# Nanobody mutations against a Mamiellales thiaminase-2/PQQC domain-containing protein

Target sequence: MTASGSFVHQMATGELPREKYLRYLSQDAYFLFHFNRAYAQALRLAADVDEQRVFHELIGGVLDELKLHSAACEKWGVDVDAVEVHAASRAYVEFLESLHGKSSLELVAGMIPCMRLYAYVGRYFLTRADAGVDGIPDPRTSPYAEWFEAYGGDEMESLACRLESLLPEEIEDERAVDNYVEAIRLERDFFAAHA

Starting nanobody, numbered sequentially along the chain: QVQLVESGGGLVQAEGSLRLSCLVSGDSLLFYILGWYRQAPGKQREFVARILGERFTKYADSVRGRFTISKDNSKKTLYLQMGSLQPEDTAVYYCRLETPSDYWGQGTQVTVSS

Predicted structure:
């Protein structure tokens, strides 16, 4: 994910062609619509008002993300609705759709990897830049700086932690573990498709 | 290419402690599923502990409360802290990276004397 030549590394150095970035954003917008439907199902299954509030905030975060993606695509003349859906995006959406018939534990376990991975990657590059780590340019000077600032900031980390807090640290349910593992695979394939 | 190298095994007396390390080489990252398995003489390899992402764990019943799995992303190292060791913990311990491909280390011997 963060290795030299990877999609996110190319964004951090500024070497990623803008065409690839905009293609990614349009695919991510397609994905985020369905991700939010999964959060809506989690809201429906919530056990109390406090959990409902968590999913309300998570849904709001996705809607804000969609506005940023749309604005970026519009700024560069890309019609996000005209983009062909990549097979990796379709596979991920099919996985999310499969969660609608499952328990709250299985659903949340399948959604955590997306949130945690983005927060991890964003922070990884921002903190290495802040620490002056050799060979990692400051992502804030990249044309893609807003991506890193959005995902590597305290707000994204807070949302990821809140989602994770809905599960016990020790997960006994093997189906929840399987969903976590599958989501990790789908995240890797999604980013690899745009490198 | 990913390589897993275990270390920290050895001989220890019952009720003792030992910490195993697994260095993950290559650029396959520690965000994925990492775990420890063990194989005693004459037995099949069995699950010991697993860490999912940054904070979620699963333990075998036989080690819960005595063993702790952890990792250090900056050192690309998975750990198994083993406490209250008993002779039945004697085995070769293997680390595993499950995602994206299934990788195993070479194993490190742990021997617990009575």
């Amino acid at each position: 994910m963060t290795a030299s030549g990877s999609f996110v590394h190319q964004m951090a150095t500024g070497e990623l062609p803008r065409e690839k970035y905009l293609r990614y954003l349009s695919q991510d917008a397609y994905f985020l619509f369905h991700f939010n439907r999964a959060y809506a199902q989690a809201l429906r299954l919530a056990a109390d008002v406090d959990e409902q509030r968590v999913f309300h905030e998570l849904i709001g975060g996705v809607l804000d993300e969609l506005k940023l993606h749309s604005a970026a695509c519009e700024k560069w003349g890309v019609d996000v609705d005209a983009v062909e859906v990549h097979a990796a995006s379709r596979a991920y959406v099919e996985f999310l759709e499969s969660l609608h018939g499952k328990s709250s534990l299985e659903l949340v376990a399948g959604m955590i990897p997306c949130m945690r991975l983005y927060a991890y990657v964003g922070r990884y590059f921002l903190t290495r830049a802040d620490a002056g780590v050799d060979g990692i340019p400051d992502p804030r000077t990249s044309p893609y700086a807003e991506w890193f600032e959005a995902y590597g900031g305290d707000e994204m980390e807070s949302l990821a932690c809140r989602l994770e807090s809905l599960l016990p640290e020790e997960i006994e349910d093997e189906r929840a573990v399987d969903n976590y593992v599958e989501a990790i695979r789908l995240e890797r394939d999604f980013f690899a498709a745009h490198a | 290419q990913v390589q897993l190298v275990e270390s920290g095994g050895g001989l220890v007396q019952a009720e003792g402690s030992l910490r195993l390390s697994c260095l993950v080489s290559g650029d396959s990252l520690l965000f994925y599923i990492l775990g420890w398995y063990r194989q005693a003489p004459g037995k099949q390899r069995e699950f010991v502990a697993r860490i999912l992402g940054e904070r979620f764990t699963k333990y075998a019943d036989s080690v819960r409360g005595r063993f702790t799995i952890s990792k250090d992303n900056s050192k690309k190292t998975l750990y198994l802290q083993m406490g209250s060791l008993q002779p039945e913990d004697t085995a070769v311990y293997y680390c595993r990276l499950e995602t994206p491909s299934d990788y195993w280390g070479q194993g490190t011997q742990v021997t617990v004397s009575s």

All structures and effects on binding described here are computed, and none has been tested experimentally.

## Trial 1: R55N + T57G

In the binder's CDR2, Arg55 rests against target Glu164, and Thr57 makes main-chain hydrogen bonds with target Glu169 and Ile171. Relative to the starting design, predicted affinity decreases sharply. Gly57 keeps those bonds, but Asn55 leaves Glu164, and binder Phe56 loses target Ile112. A shorter side chain and a more flexible backbone may loosen the loop.

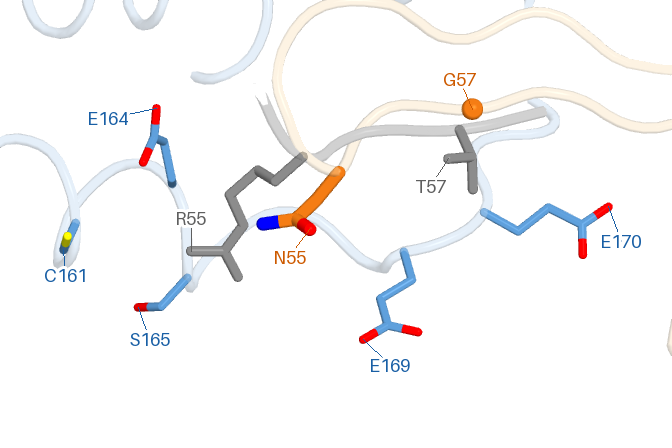
R55N + T57G near target Glu164 and Glu169, with old side chains gray, new ones orange and target residues blue. Each close-up shows one of several predicted models, with close polar atoms joined by dashes; the text goes by what most predictions agree on, which may be fewer bonds.

## Trial 2: D27Y + G53D + Y59F

Binder Asp27 in CDR1 and Gly53 and Tyr59 in CDR2 only graze target Ala3, Tyr180 and Glu170, respectively. With these mutations, predicted affinity falls steeply. No reliable complex emerges, and such light original contacts do not explain why.

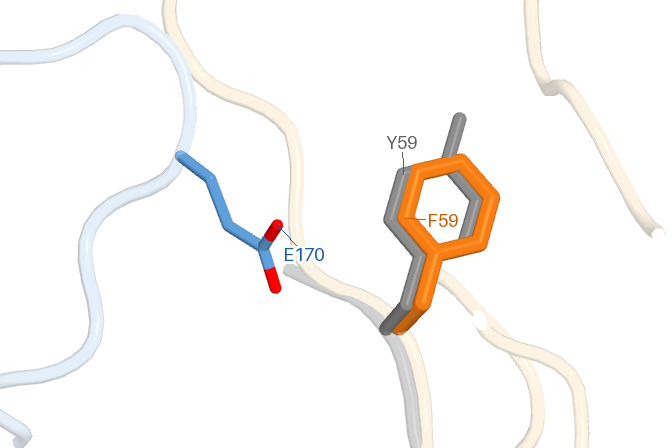
Y59F near target Glu170, superimposed on the earlier pose.

## Trial 3: G53S + R55N + T99S

Binder Gly53 brushes target Tyr180, Arg55 lies against Glu164, and Thr99 in CDR3 skims Val181. In the model, the combination appears to compromise binding badly. CDR1 gains contacts, but Ser99 finds no steady partner, Phe56 loses target Ile112 and Glu164, and Thr57 loses its bond to Glu169. A weakened CDR2 is the likely cost.

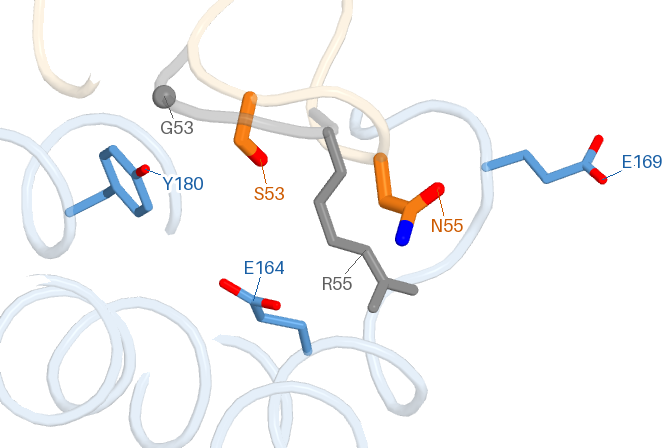
R55N + G53S near target Glu164, Glu169 and Tyr180, with the old binder superimposed on the new pose.

## Trial 4: F31P + L52N + K58R

The binder's Phe31 in CDR1 contacts target Leu117 and Ile184. In CDR2, Leu52 sits on target Val177 and Tyr180, and Lys58 lightly touches the stretch around Glu172. This set seems to hurt predicted binding severely, leaving no dependable pose. Giving up two hydrophobic contacts at once is a plausible cause.

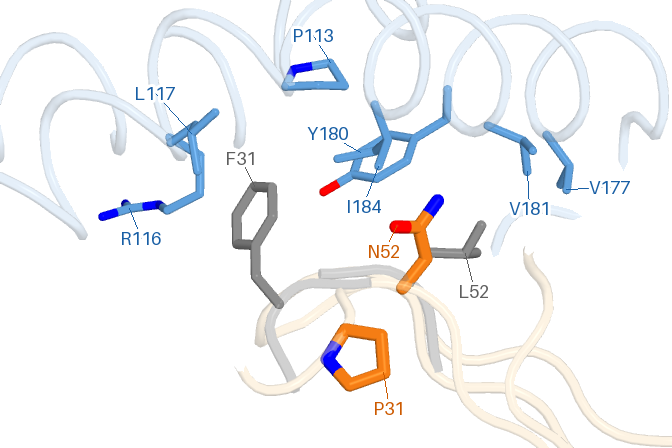
F31P + L52N near target Leu117, Val177, Tyr180 and Ile184, overlaid on the earlier pose.

## Trial 5: L52Y + F56K + Y59H

Beside binder Leu52, Phe56 nestles among target Ile112, Glu164, Leu167, Glu169, Ile171 and Tyr180, while Tyr59 grazes Glu170. The computed outcome is a large decline in binding. The binder cannot be placed with confidence. Extra bulk at 52 and a charge at 56 may both suit this largely hydrophobic patch poorly.

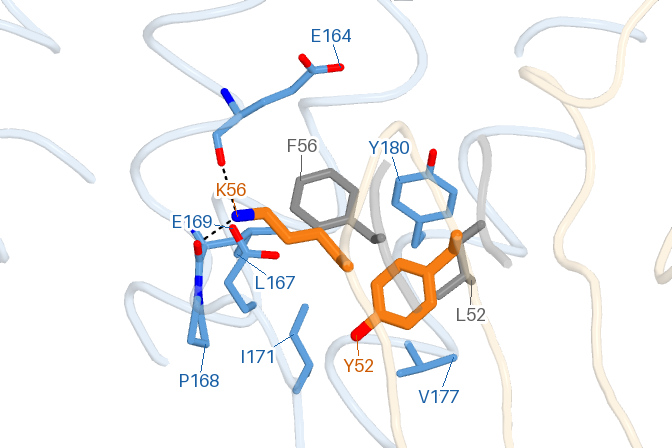
L52Y + F56K near target Leu167, Ile171, Val177 and Tyr180.

## Trial 6: G53N + P100I

Binder Gly53 and CDR3's Pro100 make only glancing contact with target Tyr180 and Arg188, respectively. If both are replaced, binding is expected to go far down. Again there is no trustworthy pose. The contacts offer little explanation, but glycine and proline often set a loop's shape.

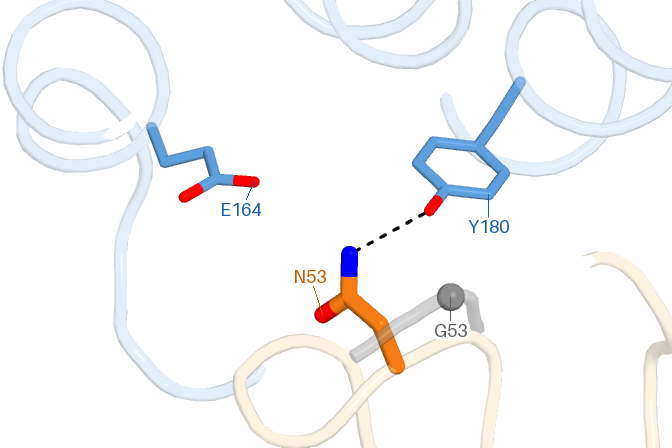
G53N near target Glu164 and Tyr180.

## Trial 7: F31D + F56K

Two binder aromatics are exchanged: Phe31, on target Leu117 and Ile184, and Phe56, in the pocket by Ile112 and Tyr180. Predicted affinity decreases against the best design so far. Asp31 forms a salt bridge with target Arg188. Lys56 hydrogen-bonds to the backbone of target Glu164 and Leu167 but misses Ile112 and Tyr180. The polar gains apparently do not repay the lost packing.

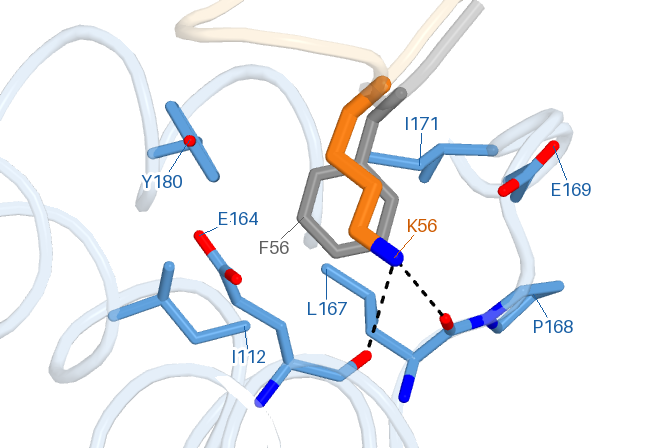
F56K among target Ile112, Glu164, Leu167, Ile171 and Tyr180.

## Trial 8: G53V + Y59R

Binder Gly53 and Tyr59 sit at the fringes of target Tyr180 and Glu170. With this pair, modelled affinity falls. Val53 now packs against Tyr180 and Arg59 pairs with Glu170, but binder Arg55 and Phe56 lose Glu164, and Phe56 also loses Ile112. The new contacts may pull CDR2 out of its seat.

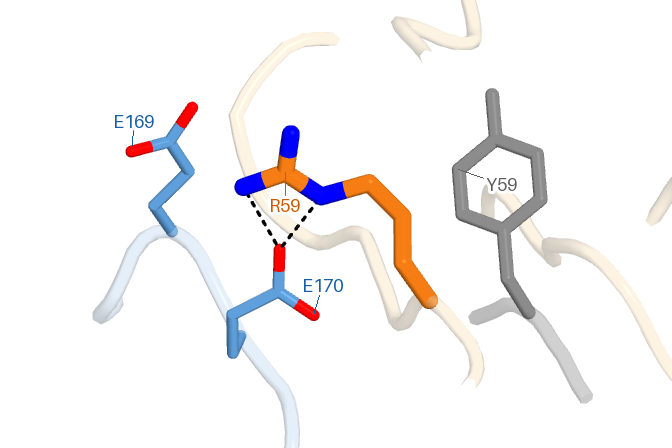
Y59R beside target Glu169 and Glu170.

## Trial 9: D27L + L52E

Binder Asp27 skims target Ala3, and Leu52 covers Val177 and Tyr180. The prediction is that these mutations compromise binding heavily, with no convincing complex. Burying a carboxylate against that nonpolar surface would be costly, although D27L may contribute.

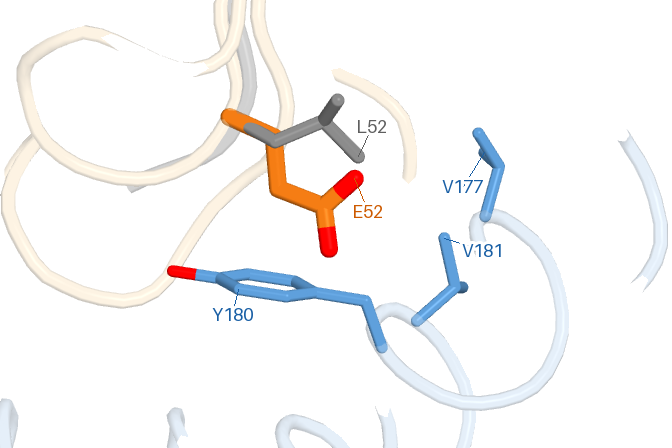
L52E near target Val177, Tyr180 and Val181, superimposed on the earlier pose.

## Trial 10: I33V + T99S + S101W

Binder Ile33 in CDR1 rests on target Val181. In CDR3, Thr99 just reaches the same valine, and Ser101 has no steady partner. This set seems to help predicted binding greatly and becomes the best design so far.

Val33 contacts target Tyr180 as well as Val181. Ser99 hydrogen-bonds to the Val181 backbone and packs against Val181 and Ile184, while Trp101 lies on target Arg188. Smaller side chains may let the binder settle closer to this helix, and tryptophan offers arginine a broad aromatic face. No single mutation can be credited, and T99S was also part of the poorly scoring third trial.

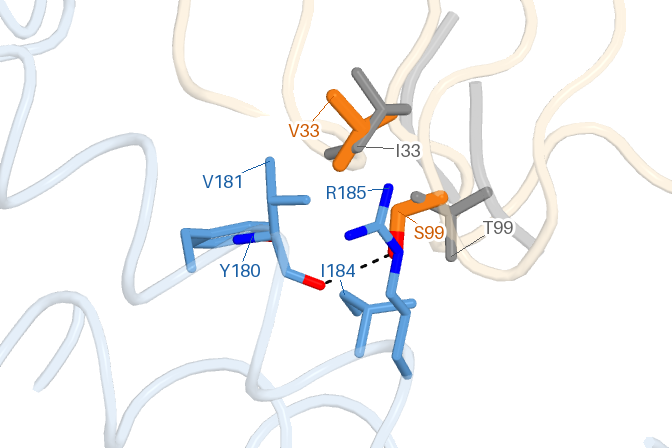
I33V + T99S beside target Tyr180, Val181, Ile184 and Arg185.

## Trial 11: F56Y + Y59R + P100I

In the updated binder, Phe56 fills its pocket, Tyr59 leans on target Glu170, and Pro100 contacts Ile184 and Arg188, with a main-chain hydrogen bond to the latter. The computed result is a steep decline. Tyr56 bonds to the target's Glu164 backbone and Arg59 pairs with Glu170, but Ile100 trades proline's contacts for Arg185. Disturbing CDR3 may outweigh the gains.

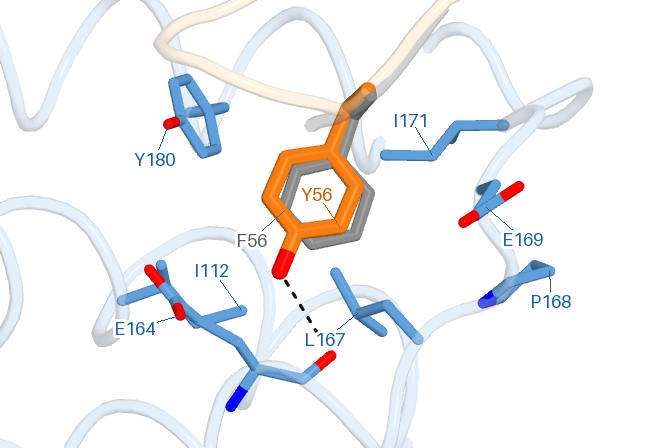
F56Y among target Ile112, Glu164, Leu167, Ile171 and Tyr180.

## Trial 12: F56H + K58R + S99G

Binder Phe56 occupies the pocket, Lys58 now bonds to target Glu172 and Glu174, and Ser99 holds Val181 and Ile184. If all three are mutated, binding is predicted to stay roughly flat, so they are not kept. His56 packs less extensively but hydrogen-bonds to the backbone of target Glu164 and Pro168. Arg58 lacks lysine's polar bonds, and Gly99 makes a main-chain bond to target Arg185. Gains and losses probably cancel.

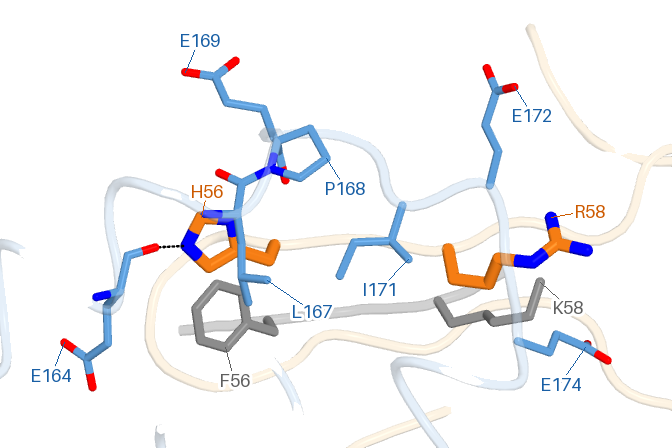
F56H + K58R near target Glu164, Pro168, Glu172 and Glu174.

## Trial 13: F31L + P100R

Binder Phe31 now lies against target Arg116, Leu117 and Tyr120, and Pro100 against Ile184 and Arg188. Predicted affinity decreases greatly. Leu31 touches target Met1 and Leu117, while Arg100 gives up proline's contacts for a salt bridge with Asp189. As with P100I, losing proline's fit on the helix is a likely factor.

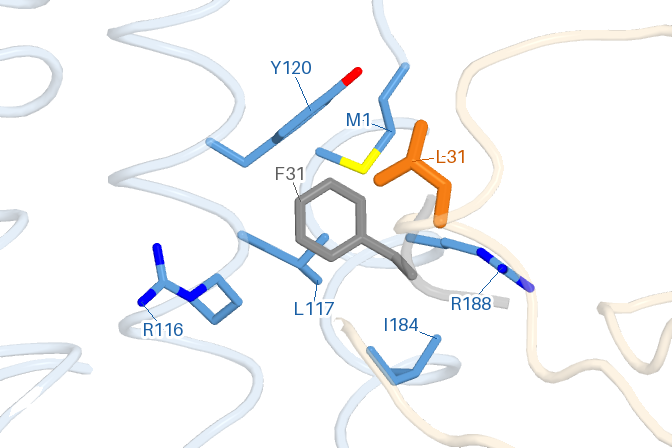
F31L near target Met1, Arg116, Leu117 and Tyr120.

## Trial 14: F31I + K58A

Binder Phe31 contacts target Arg116, Leu117 and Tyr120, while Lys58 hydrogen-bonds to the Glu172 backbone, pairs with Glu174 and touches Val177. With these mutations, predicted affinity rises, giving a new best design so far. Ile31 retains Leu117 and Tyr120, and Ala58 makes almost no contact. The contacts do not explain the gain, but lysine's salt bridge appears dispensable.

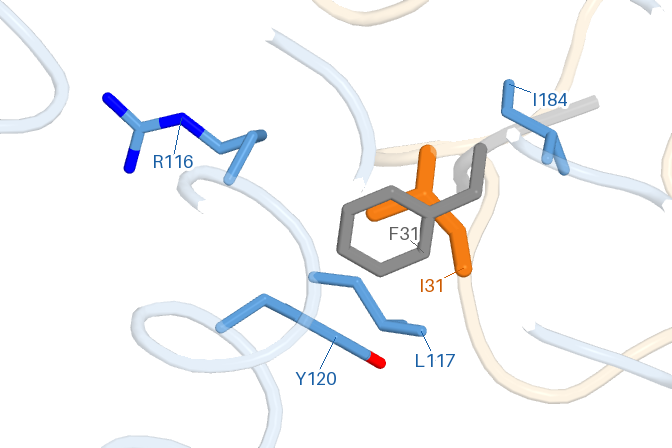
F31I near target Arg116, Leu117 and Tyr120.

## Trial 15: V33F + F56M + S99V

Binder Val33 sits on target Tyr180 and Val181, Phe56 in its pocket, and Ser99 against Val181 and Ile184. In the model, the trio appears to compromise binding severely. Phe33 loses Tyr180, Met56 keeps only Leu167, Ile171 and Tyr180, and Val99 cannot make serine's hydrogen bond. Added bulk at 33 and 99 may hold the binder off the helix.

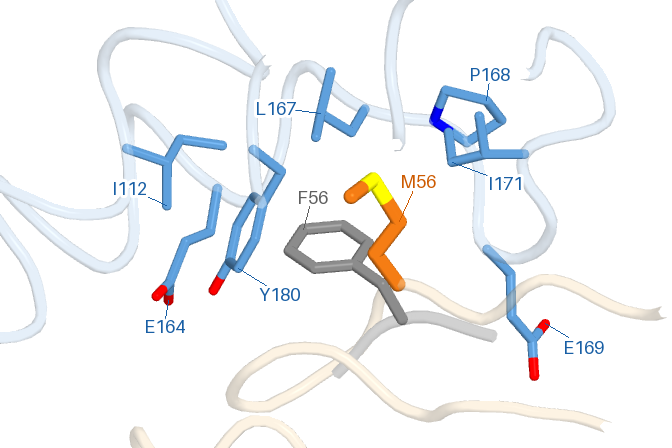
F56M among target Ile112, Leu167, Ile171 and Tyr180.

## Trial 16: L30I + L52N + R55F

Binder Leu30 in CDR1 touches target Tyr120, Leu52 rests on Tyr180, and Arg55 forms a salt bridge with Glu164. These mutations seem to hurt predicted binding badly. No credible pose remains, as in every trial replacing Leu52, though removing the salt bridge may also matter.

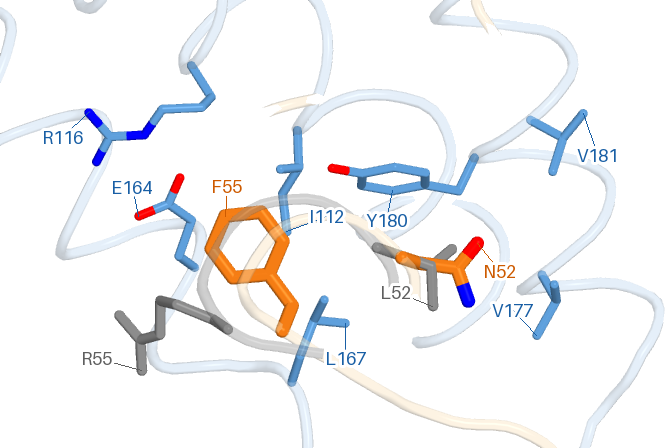
L52N + R55F near target Glu164, Val177 and Tyr180.

## Trial 17: S28D + L30E + R50N

In the binder's CDR1, Ser28 hydrogen-bonds to target Tyr120 and Leu30 leans on it. Arg50 in CDR2 contacts target Val177. The computed outcome is an improvement, and this becomes the best design so far.

Asp28 hydrogen-bonds to target Thr2, Tyr120 and the Met1 backbone. Glu30 keeps Tyr120 and adds a salt bridge with target Arg123. Asn50 largely withdraws from Val177, which binder Leu52 regains. The acids plausibly suit this polar, basic patch, though the three contributions cannot be separated.

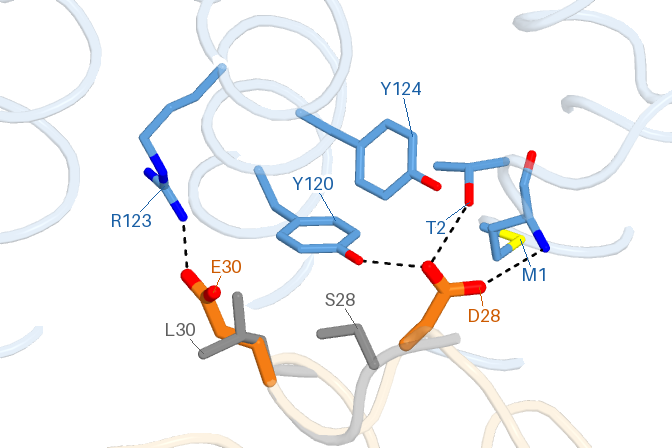
S28D + L30E near target Met1, Thr2, Tyr120 and Arg123.

## Trial 18: I31V + S99D

Binder Ile31 rests on target Tyr120, and Ser99 on Val181 and Ile184. If both are changed, binding is expected to go down sharply. Val31 keeps Tyr120 and reaches Leu117. Asp99 pairs with target Arg185 but abandons serine's contacts, while binder Glu98 loses its main-chain bond to Arg185 and Glu30 its bridge to Arg123. The new ion pair probably costs too much of the existing fit.

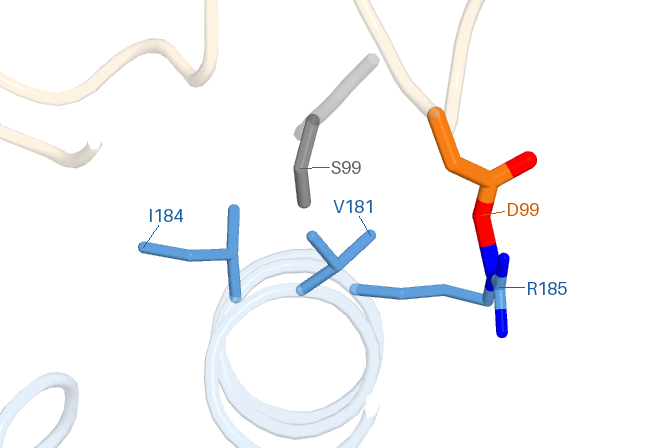
S99D beside target Val181, Ile184 and Arg185.

## The resulting design

The best design overall comes from trial 17 and carries S28D + L30E + F31I + I33V + R50N + K58A + T99S + S101W. Its interface is modelled with confidence, and it is predicted to bind far better than the starting nanobody.

Final sequence: QVQLVESGGGLVQAEGSLRLSCLVSGDDLEIYVLGWYRQAPGKQREFVANILGERFTAYADSVRGRFTISKDNSKKTLYLQMGSLQPEDTAVYYCRLESPWDYWGQGTQVTVSS

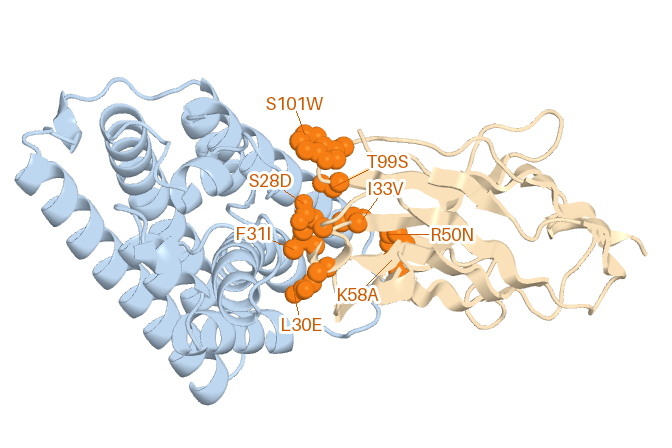
The final complex, with the target pale blue, the binder pale orange and mutated side chains as orange spheres.

## What this target wants from a binder

In CDR2, the predictions favor leucine at 52 on target Val177 and Tyr180, and phenylalanine at 56 in the pocket lined by Ile112, Leu167, Ile171 and Tyr180, although histidine is tolerated in one combination. They also favor keeping Gly53, Arg55 opposite target Glu164, and the main-chain bonds from position 57. Positions 50 and 58 need no positive charge.

Along the target helix from Tyr180 to Arg188, the preferred binder has small side chains at 33 and 99, proline at 100 and tryptophan at 101. Near target Tyr120 and Arg123, it has acids at 28 and 30 and isoleucine at 31.

The models argue against charges at 52 or 56, bulk at 33 or 99, and salt bridges gained at the expense of close packing. Because mutations are always tested in groups, each single-position preference remains an inference.